Scientist: The target is a metal-binding protein from Methanobrevibacter, possibly just one domain of it: MCDKIALVSCSGLSPLGLVVRAASVELALENENIVAACITEYSAQPNNCSPILDDAKIVTITGCTDDCASVILNDKDVNAIKNISADAIVKAYDLNPLDAVRLDDDGEKAVEILKKYILKELENI

The starting design is a 79-residue minibinder: SNGMFEQAINLLIQLIEKYGLPDEFIDELEKIKEKGSSVDRQELINLKNKMMQAAEDSEDPAYVKPNISTYFAHLLQFV

Predicted structure:
């Protein structure tokens, strides 16, 4: 039985934030049962995201230390089943993305590594 | 913080330059930077929608549009 999965990111304005957004978007484009949502956009314009969050299993992906995705979701009585720290993964592979607007070489590598990690974690659900 | 507001505007300007979006958006963003958190919320939403339409004609809409959305979300938090 295949449920919809929502990748809800707190991506921010940093190069790591771009990696998280790019990885989430690529997974959503490649997988019909995955949707991508930005928690900051949901907070700013909640009507854009609300129906997706109602019917899906929620996996949060944090690109910063503040974990604002989890805080905002708790305020809305929405519980994520898993949280993934992009920072921990990128550090484990000694990658240093530097561009916040367009992926550089380390950013592209980080996206590929993060996508594989996310897919593997989704197998455990 | 006012610093994150200005950072989001600067990233939008870089996005316009790196992906070849219409230059008139830069002028609108510079005016918004001068207004700071005093800018009208609907003015921001209108500019976001214009930039989203322009992004459909860019070379990488699937990458550009989420960036526009994220950067504008950071502006909208402050107005």
């Amino acid at each position: 039985m295949c449920d919809k999965i929502a990748l809800v990111s707190c991506s921010g304005l940093s190069p790591l934030g771009l990696v998280v957004r790019a990885a989430s978007v690529e997974l959503a484009l490649e997988n019909e049962n995955i949707v991508a949502a930005c928690i900051t956009e949901y907070s700013a314009q909640p009507n854009n995201c609300s129906p997706i969050l109602d019917d899906a299993k929620i996996v949060t992906i944090t690109g910063c230390t503040d974990d604002c995705a989890s805080v905002i979701l708790n305020d809305k009585d929405v519980n994520a089943i898993k949280n993934i720290s992009a920072d921990a993964i990128v550090k484990a592979y000694d990658l240093n993305p530097l561009d916040a607007v367009r992926l550089d070489d380390d950013g592209e590598k980080a996206v590929e590594i993060l996508k594989k990690y996310i897919l593997k974690e989704l197998e455990n659900i | 913080s006012n610093g994150m507001f200005e950072q989001a505007i600067n990233l939008l300007i870089q996005l316009i330059e790196k992906y070849g979006l219409p230059d008139e958006f830069i002028d609108e963003l510079e005016k918004i930077k001068e207004k700071g958190s005093s800018v009208d919320r609907q003015e921001l939403i209108n500019l976001k929608n214009k930039m989203m339409q322009a992004a459909e004609d860019s070379e990488d809409p699937a990458y550009v549009k989420p960036n526009i959305s994220t950067y504008f979300a950071h502006l909208l938090q402050f107005v």

How does it sit?

Colleague: Binder helix 1 lies against target L13 and the loop from D99 to R102. Helix 4 runs across target R21, V25, T40 and E41, while helix 3 reaches E41, A44 and Q45. All structures and outcomes here are model predictions, so experiments might show something different.

Scientist: With that as the baseline, take L76K. Binder L76 rests against target Q45. Does the swap improve, impair or maintain binding?

Colleague: It likely impairs it, by the prediction. K76 finds no stable partner, and binder N67 loses its hydrogen bond to the target V101 backbone. Leucine's compact, nonpolar surface probably covers this spot better than a flexible, charged lysine.

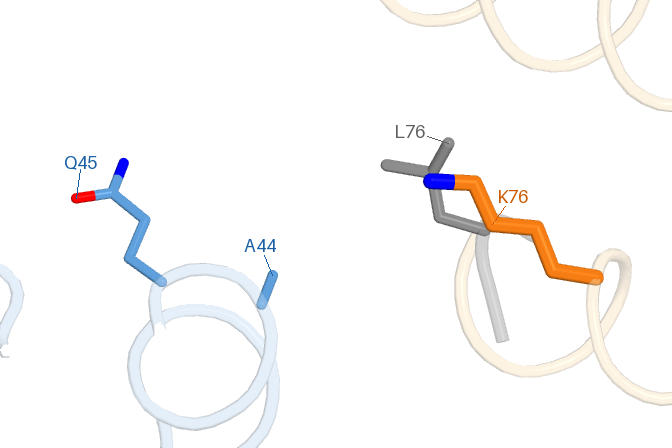
L76K beside target A44 and Q45, with the old side chain gray, the new one orange and target residues blue. Only one of the repeated predictions is pictured each time, with dashes for its possible hydrogen bonds; the description keeps to bonds found in a majority of the models.

Scientist: Binder L15 touches target V101, Y19 touches R102, and H74 meets G12, L13 and T40. After L15Y/Y19D/H74R, does binding go down?

Colleague: Yes, predicted binding falls sharply, and no reliable pose emerges. Extra bulk or charge may disrupt the packing, but no single swap can be blamed.

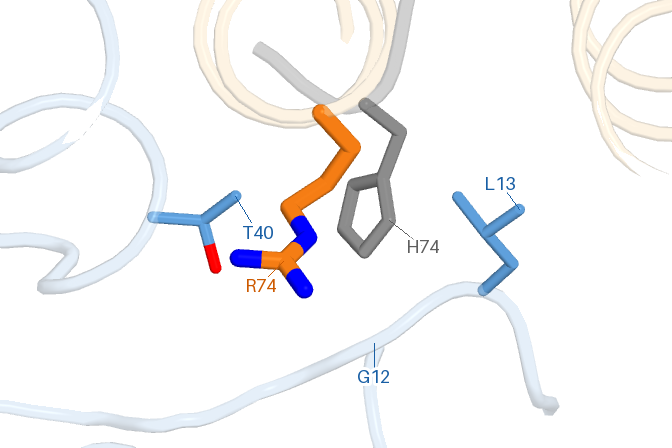
H74R laid onto the baseline pose, with target G12, L13 and T40.

Scientist: Binder Q77 only grazes target T40. Could Q77H give a tighter hold?

Colleague: No, the modelled hold stays similar. Histidine makes no lasting contact, and there is little to lose.

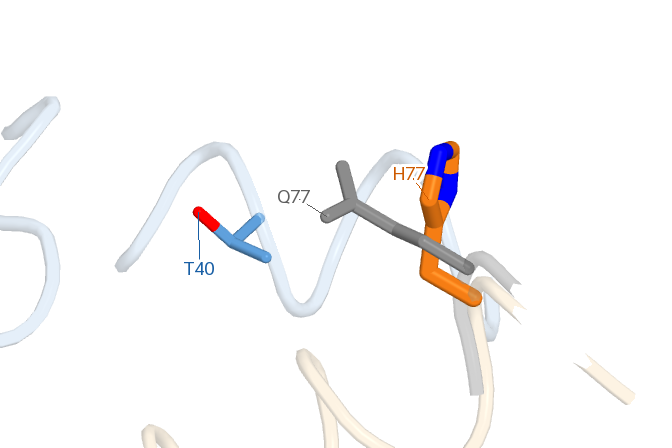
Q77H near target T40.

Scientist: Binder A8 just brushes target L13. How would you categorise A8G?

Colleague: Affinity-reducing, as computed. Glycine loses that touch, and the salt bridge from binder K48 to target E41 goes too, as does binder H74's contact with G12. Glycine may loosen helix 1 as well as removing a useful methyl group.

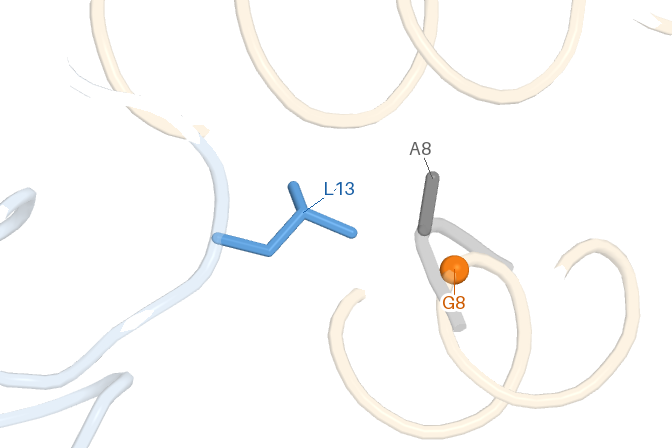
A8G near target L13.

Scientist: Binder N67 hydrogen-bonds to target R21 and the V101 backbone. What's the outcome of N67R?

Colleague: A large predicted reduction, with no dependable pose. A short amide can both donate and accept hydrogen bonds, whereas arginine probably crowds the site and repels target R21.

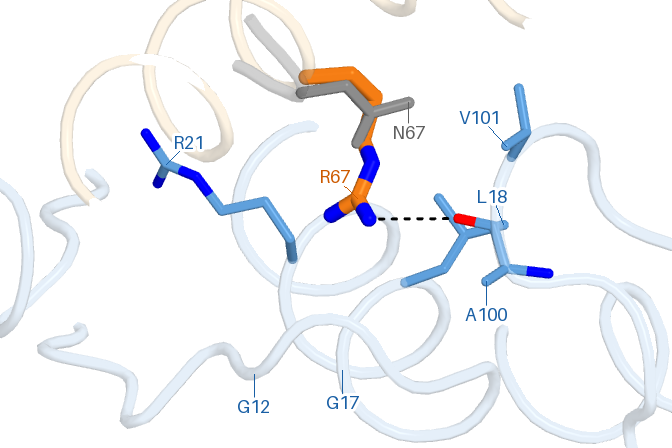
N67R among target G12, G17, L18, R21, A100 and V101.

Scientist: Binder T70 leans on target R21. What's your estimate for T70H?

Colleague: Predicted binding likely holds level. H70 contacts target G12, R21 and C38, hydrogen-bonding to R21 and the G12 backbone, and binder Y71 also bonds to R21. However, binder N67 loses its bond to target V101, so gains and losses may cancel.

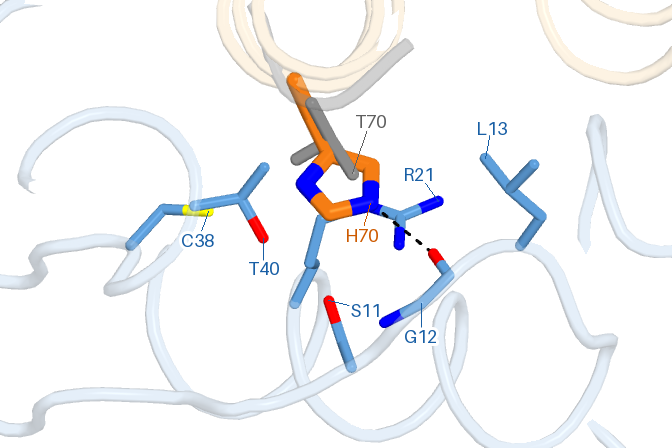
T70H with target S11, G12, L13, R21, C38 and T40.

Scientist: Binder I45 skims target Q45, T70 touches R21, and A73 sits on T40 and E41. Does I45T/T70I/A73V lower binding?

Colleague: Yes, it goes down in the model. T45 loses touch, I70 adds target T40, and V73 keeps alanine's partners. Elsewhere, binder K48, P66 and H74 lose contacts with target E41, V25 and G12, respectively. The added bulk may shift helix 4, though the swaps aren't separated.

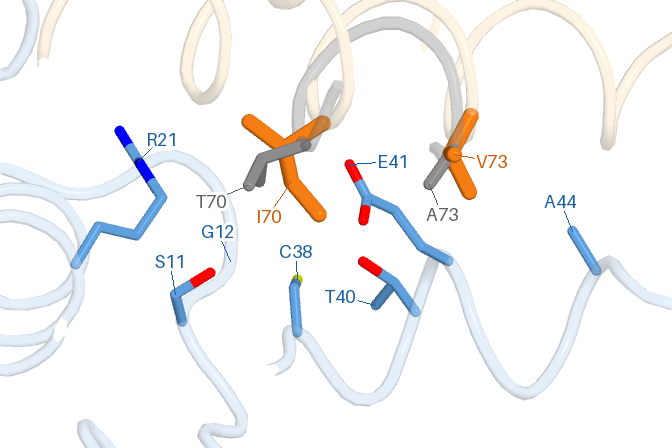
T70I/A73V with target S11, G12, R21, C38, T40, E41 and A44.

Scientist: Binder D57, in helix 3, has no regular target partner. Could D57G tighten the hold?

Colleague: No, the expected hold is much the same. Glycine makes no stable contact either.

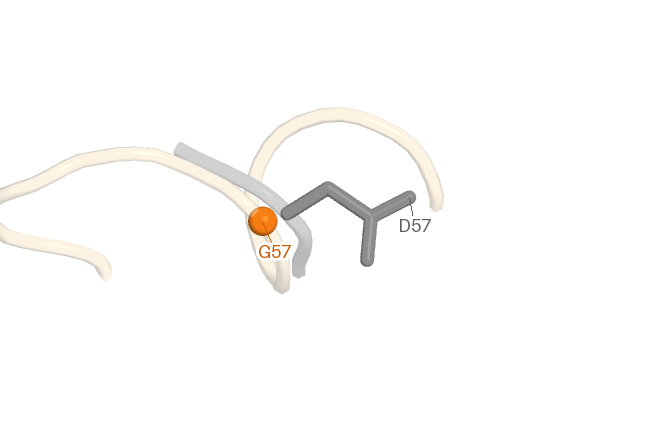
D57G, with no target residue close enough to draw.

Scientist: Binder Q14 and K18 touch target V101. K18 also forms a salt bridge with D99 and a backbone hydrogen bond to R102, while N67 bonds to R21 and V101. Categorise Q14W/K18R/N67F.

Colleague: Strongly affinity-reducing in the prediction, and the pose becomes uncertain. N67F is a suspect, since it removes the amide and adds bulk as N67R does, but it isn't isolated.

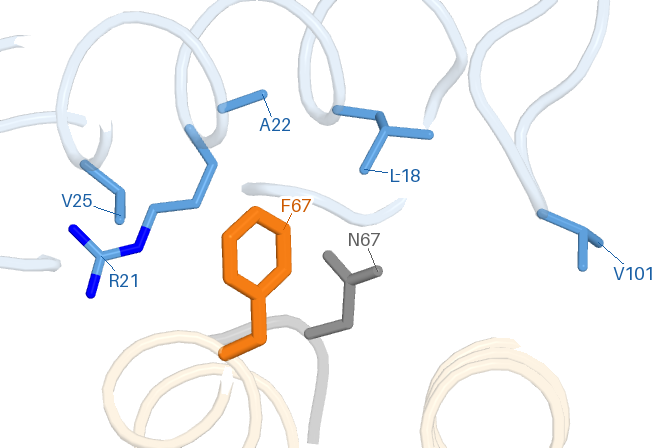
N67F with target L18, R21, A22, V25 and V101.

Scientist: What comes of I45L, where the binder's isoleucine skims target Q45?

Colleague: No meaningful predicted shift. Leucine is similar in size and chemistry, and touches just as lightly.

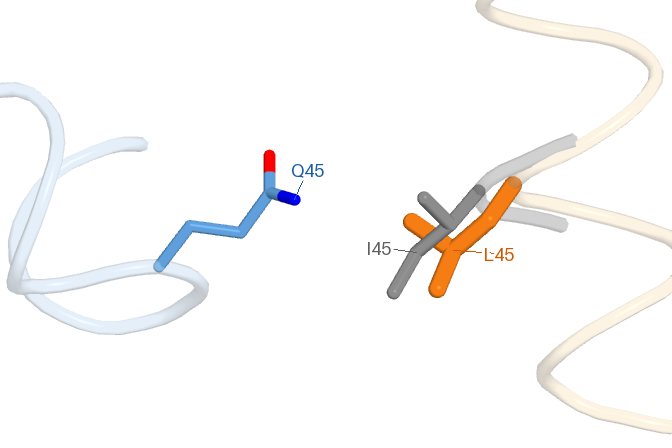
I45L near target Q45.

Scientist: On helix 4, A62 grazes target V25 and L29, S69 hydrogen-bonds to E41, and Y71 touches L13 and bonds to the A100 backbone. Estimate the effect of A62I/S69R/Y71F.

Colleague: It likely improves predicted binding, and this candidate becomes the baseline. I62 settles against target L29, R69 forms a salt bridge with E41, and F71 keeps L13 while giving up the hydrogen bond. Binder A8 now rests on L13 too. Fuller nonpolar packing and complementary charge plausibly help, but the credit belongs to the set.

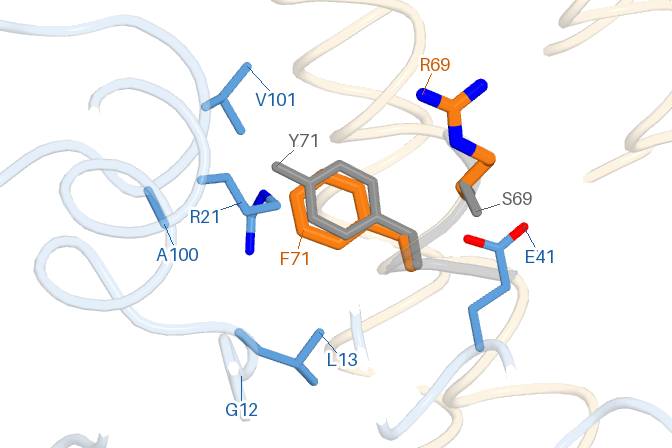
Y71F/S69R with target G12, L13, R21, E41, A100 and V101.

Scientist: In this baseline, binder M4 and L11 touch target L13, and L11 and L15 touch V101. Does binding drop after M4N/L11I/L15I?

Colleague: Yes, steeply in the model, leaving no trustworthy pose. Asparagine is polar, and isoleucine branches closer to the backbone than leucine. Either change could spoil this nonpolar face.

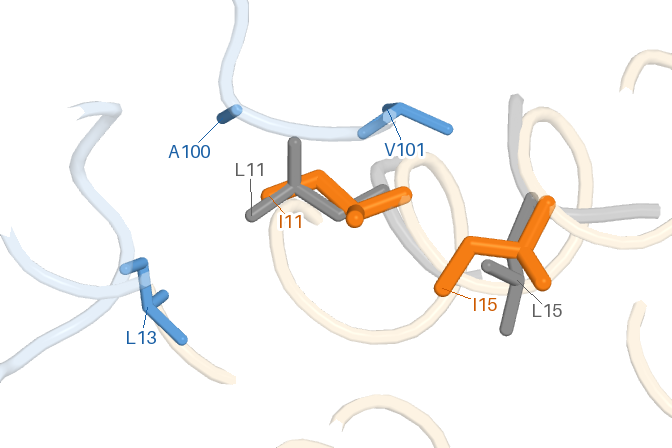
L11I/L15I with target L13, A100 and V101.

Scientist: Binder K18 engages target D99, V101 and R102. Could K18R alone give a tighter hold?

Colleague: Yes, a tighter predicted hold, so it joins the baseline. Arginine keeps the same interactions, while binder M4 leaves target L13 and L11 leaves V101. Its broad charged group might suit D99, but the contacts don't explain the gain.

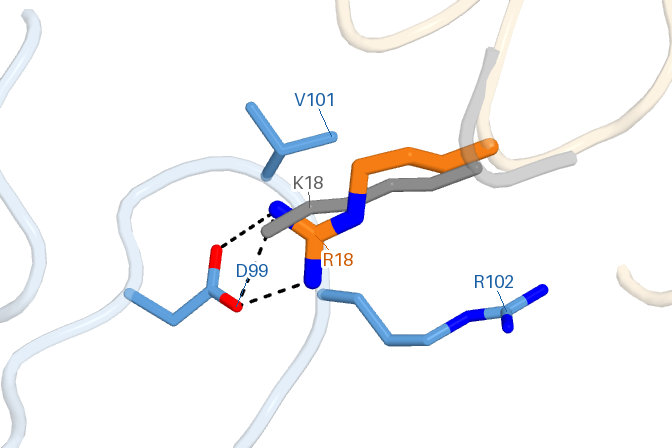
K18R with target D99, V101 and R102.

Scientist: Binder A8 now rests on target L13. Which category does A8F fall into?

Colleague: Heavily affinity-reducing, as modelled, with no credible pose. Taken with A8G, this suggests room for a methyl group but not a ring.

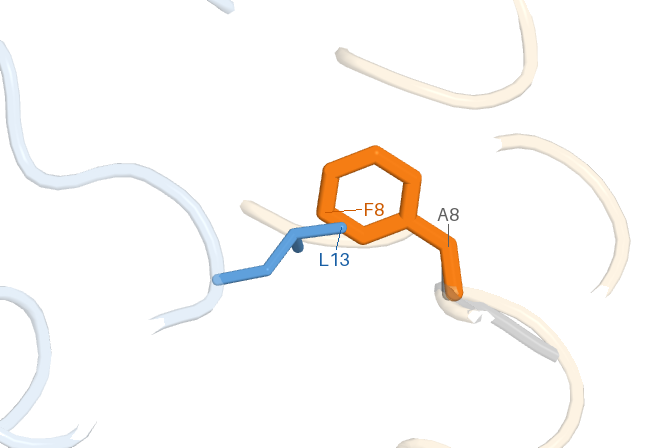
A8F laid onto the baseline pose, beside target L13.

Scientist: Binder P66 sits against target V25. What's the outcome of P66F?

Colleague: A large computed reduction. F66 reaches target R21 as well as V25, but binder A8 loses L13 and N67 loses its bond to V101. The ring may nudge the binder out of position.

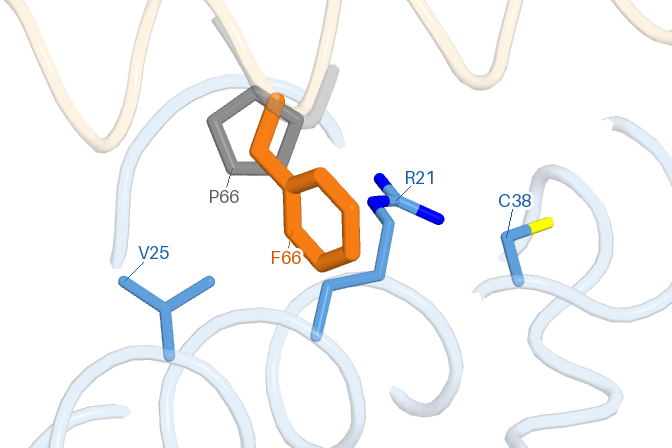
P66F with target R21, V25 and C38.

Scientist: Binder I62 touches target L29, P66 touches V25, and R69 lies against E41. What do you estimate for I62Y/P66D/R69E?

Colleague: It likely impairs predicted binding severely. Y62 keeps target L29 and D66 gains a salt bridge with R21, but E69 puts negative charge beside E41. Binder K48 loses its bonds to target E41 and Q45, and A8 loses L13. Repulsion is a plausible cause, though losing proline may matter too.

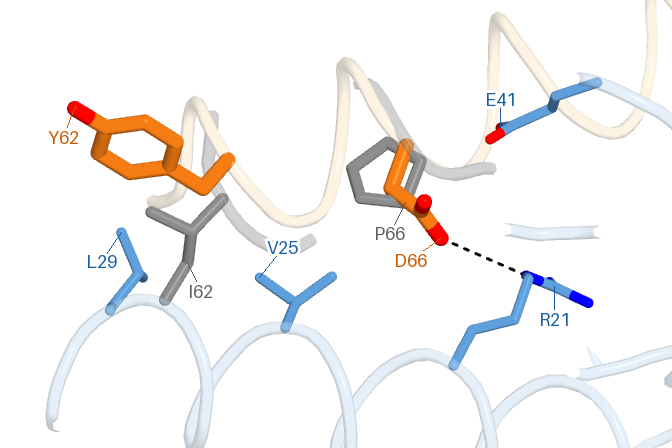
P66D/I62Y with target R21, V25, L29 and E41.

Scientist: In the current baseline, binder Q77 lies against target T40. After Q77L, does binding go down?

Colleague: No, predicted binding goes up, and the swap is carried forward. L77 spans target T40, S43 and A44. A nonpolar side chain seems to cover these small residues better than glutamine or histidine.

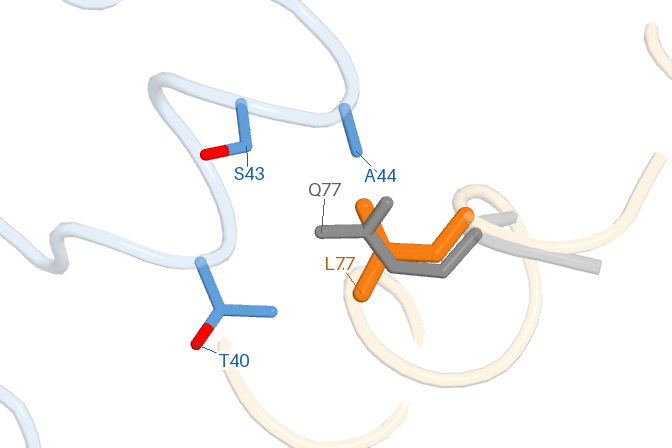
Q77L with target T40, S43 and A44.

Scientist: Binder R18 engages target D99, V101 and R102, while S38 and Q53 have no settled partners. Could R18K/S38K/Q53K tighten the hold?

Colleague: No, the predicted hold stays similar, so the baseline stands. K18 keeps arginine's interactions, and the other lysines find no lasting contact. Binder L11 regains target V101, while Y19 loses a hydrogen bond to R102. Arginine's earlier advantage doesn't show here, though the accompanying swaps blur the comparison.

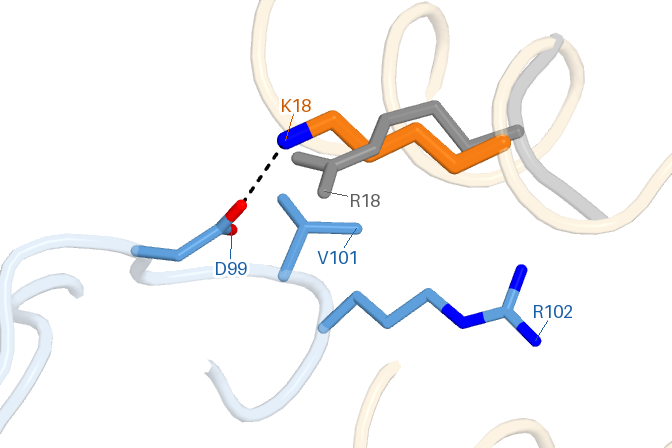
R18K with target D99, V101 and R102.

Scientist: Which design comes out best overall?

Colleague: The one carrying K18R/A62I/S69R/Y71F/Q77L, predicted to bind far better than the start and with a confidently modelled interface: SNGMFEQAINLLIQLIERYGLPDEFIDELEKIKEKGSSVDRQELINLKNKMMQAAEDSEDPIYVKPNIRTFFAHLLLFV

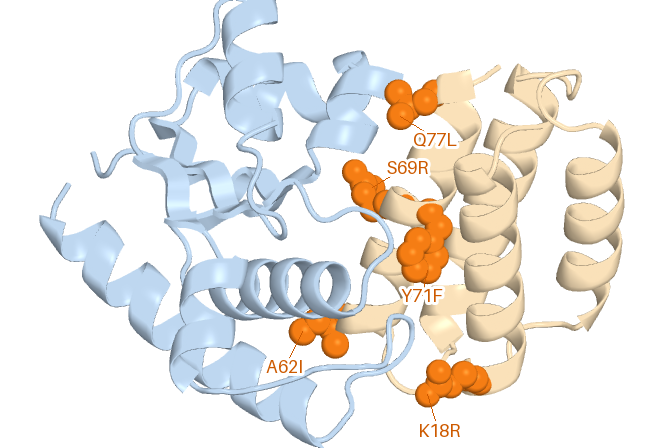
The whole final complex, with the target pale blue, the binder pale orange and side chains that differ from the start as orange spheres.

Scientist: So what does this target want from a binder?

Colleague: The predictions favor nonpolar cover over target L13 and V101, from a small alanine at binder position 8, leucines at 11 and 15, and an aromatic ring at 71. They also favor leucines at 76 and 77 along the target stretch from T40 to Q45. The best design has isoleucine at 62 against target L29, a gain seen only in combination, and keeps Y63 on A22 and E26 and H74 on G12, L13 and T40.

For polar contacts, they favor positive side chains at binder 18 facing target D99, with arginine possibly ahead, and at 48 and 69 facing E41. Binder N67 is best kept as a short amide beside target R21, and P66 as proline on V25. Avoid glycine at binder position 8, bulk at 8, 66 or 67, lysine at 76, and probably negative charge near target E41. New contacts are not enough when established ones are lost in exchange.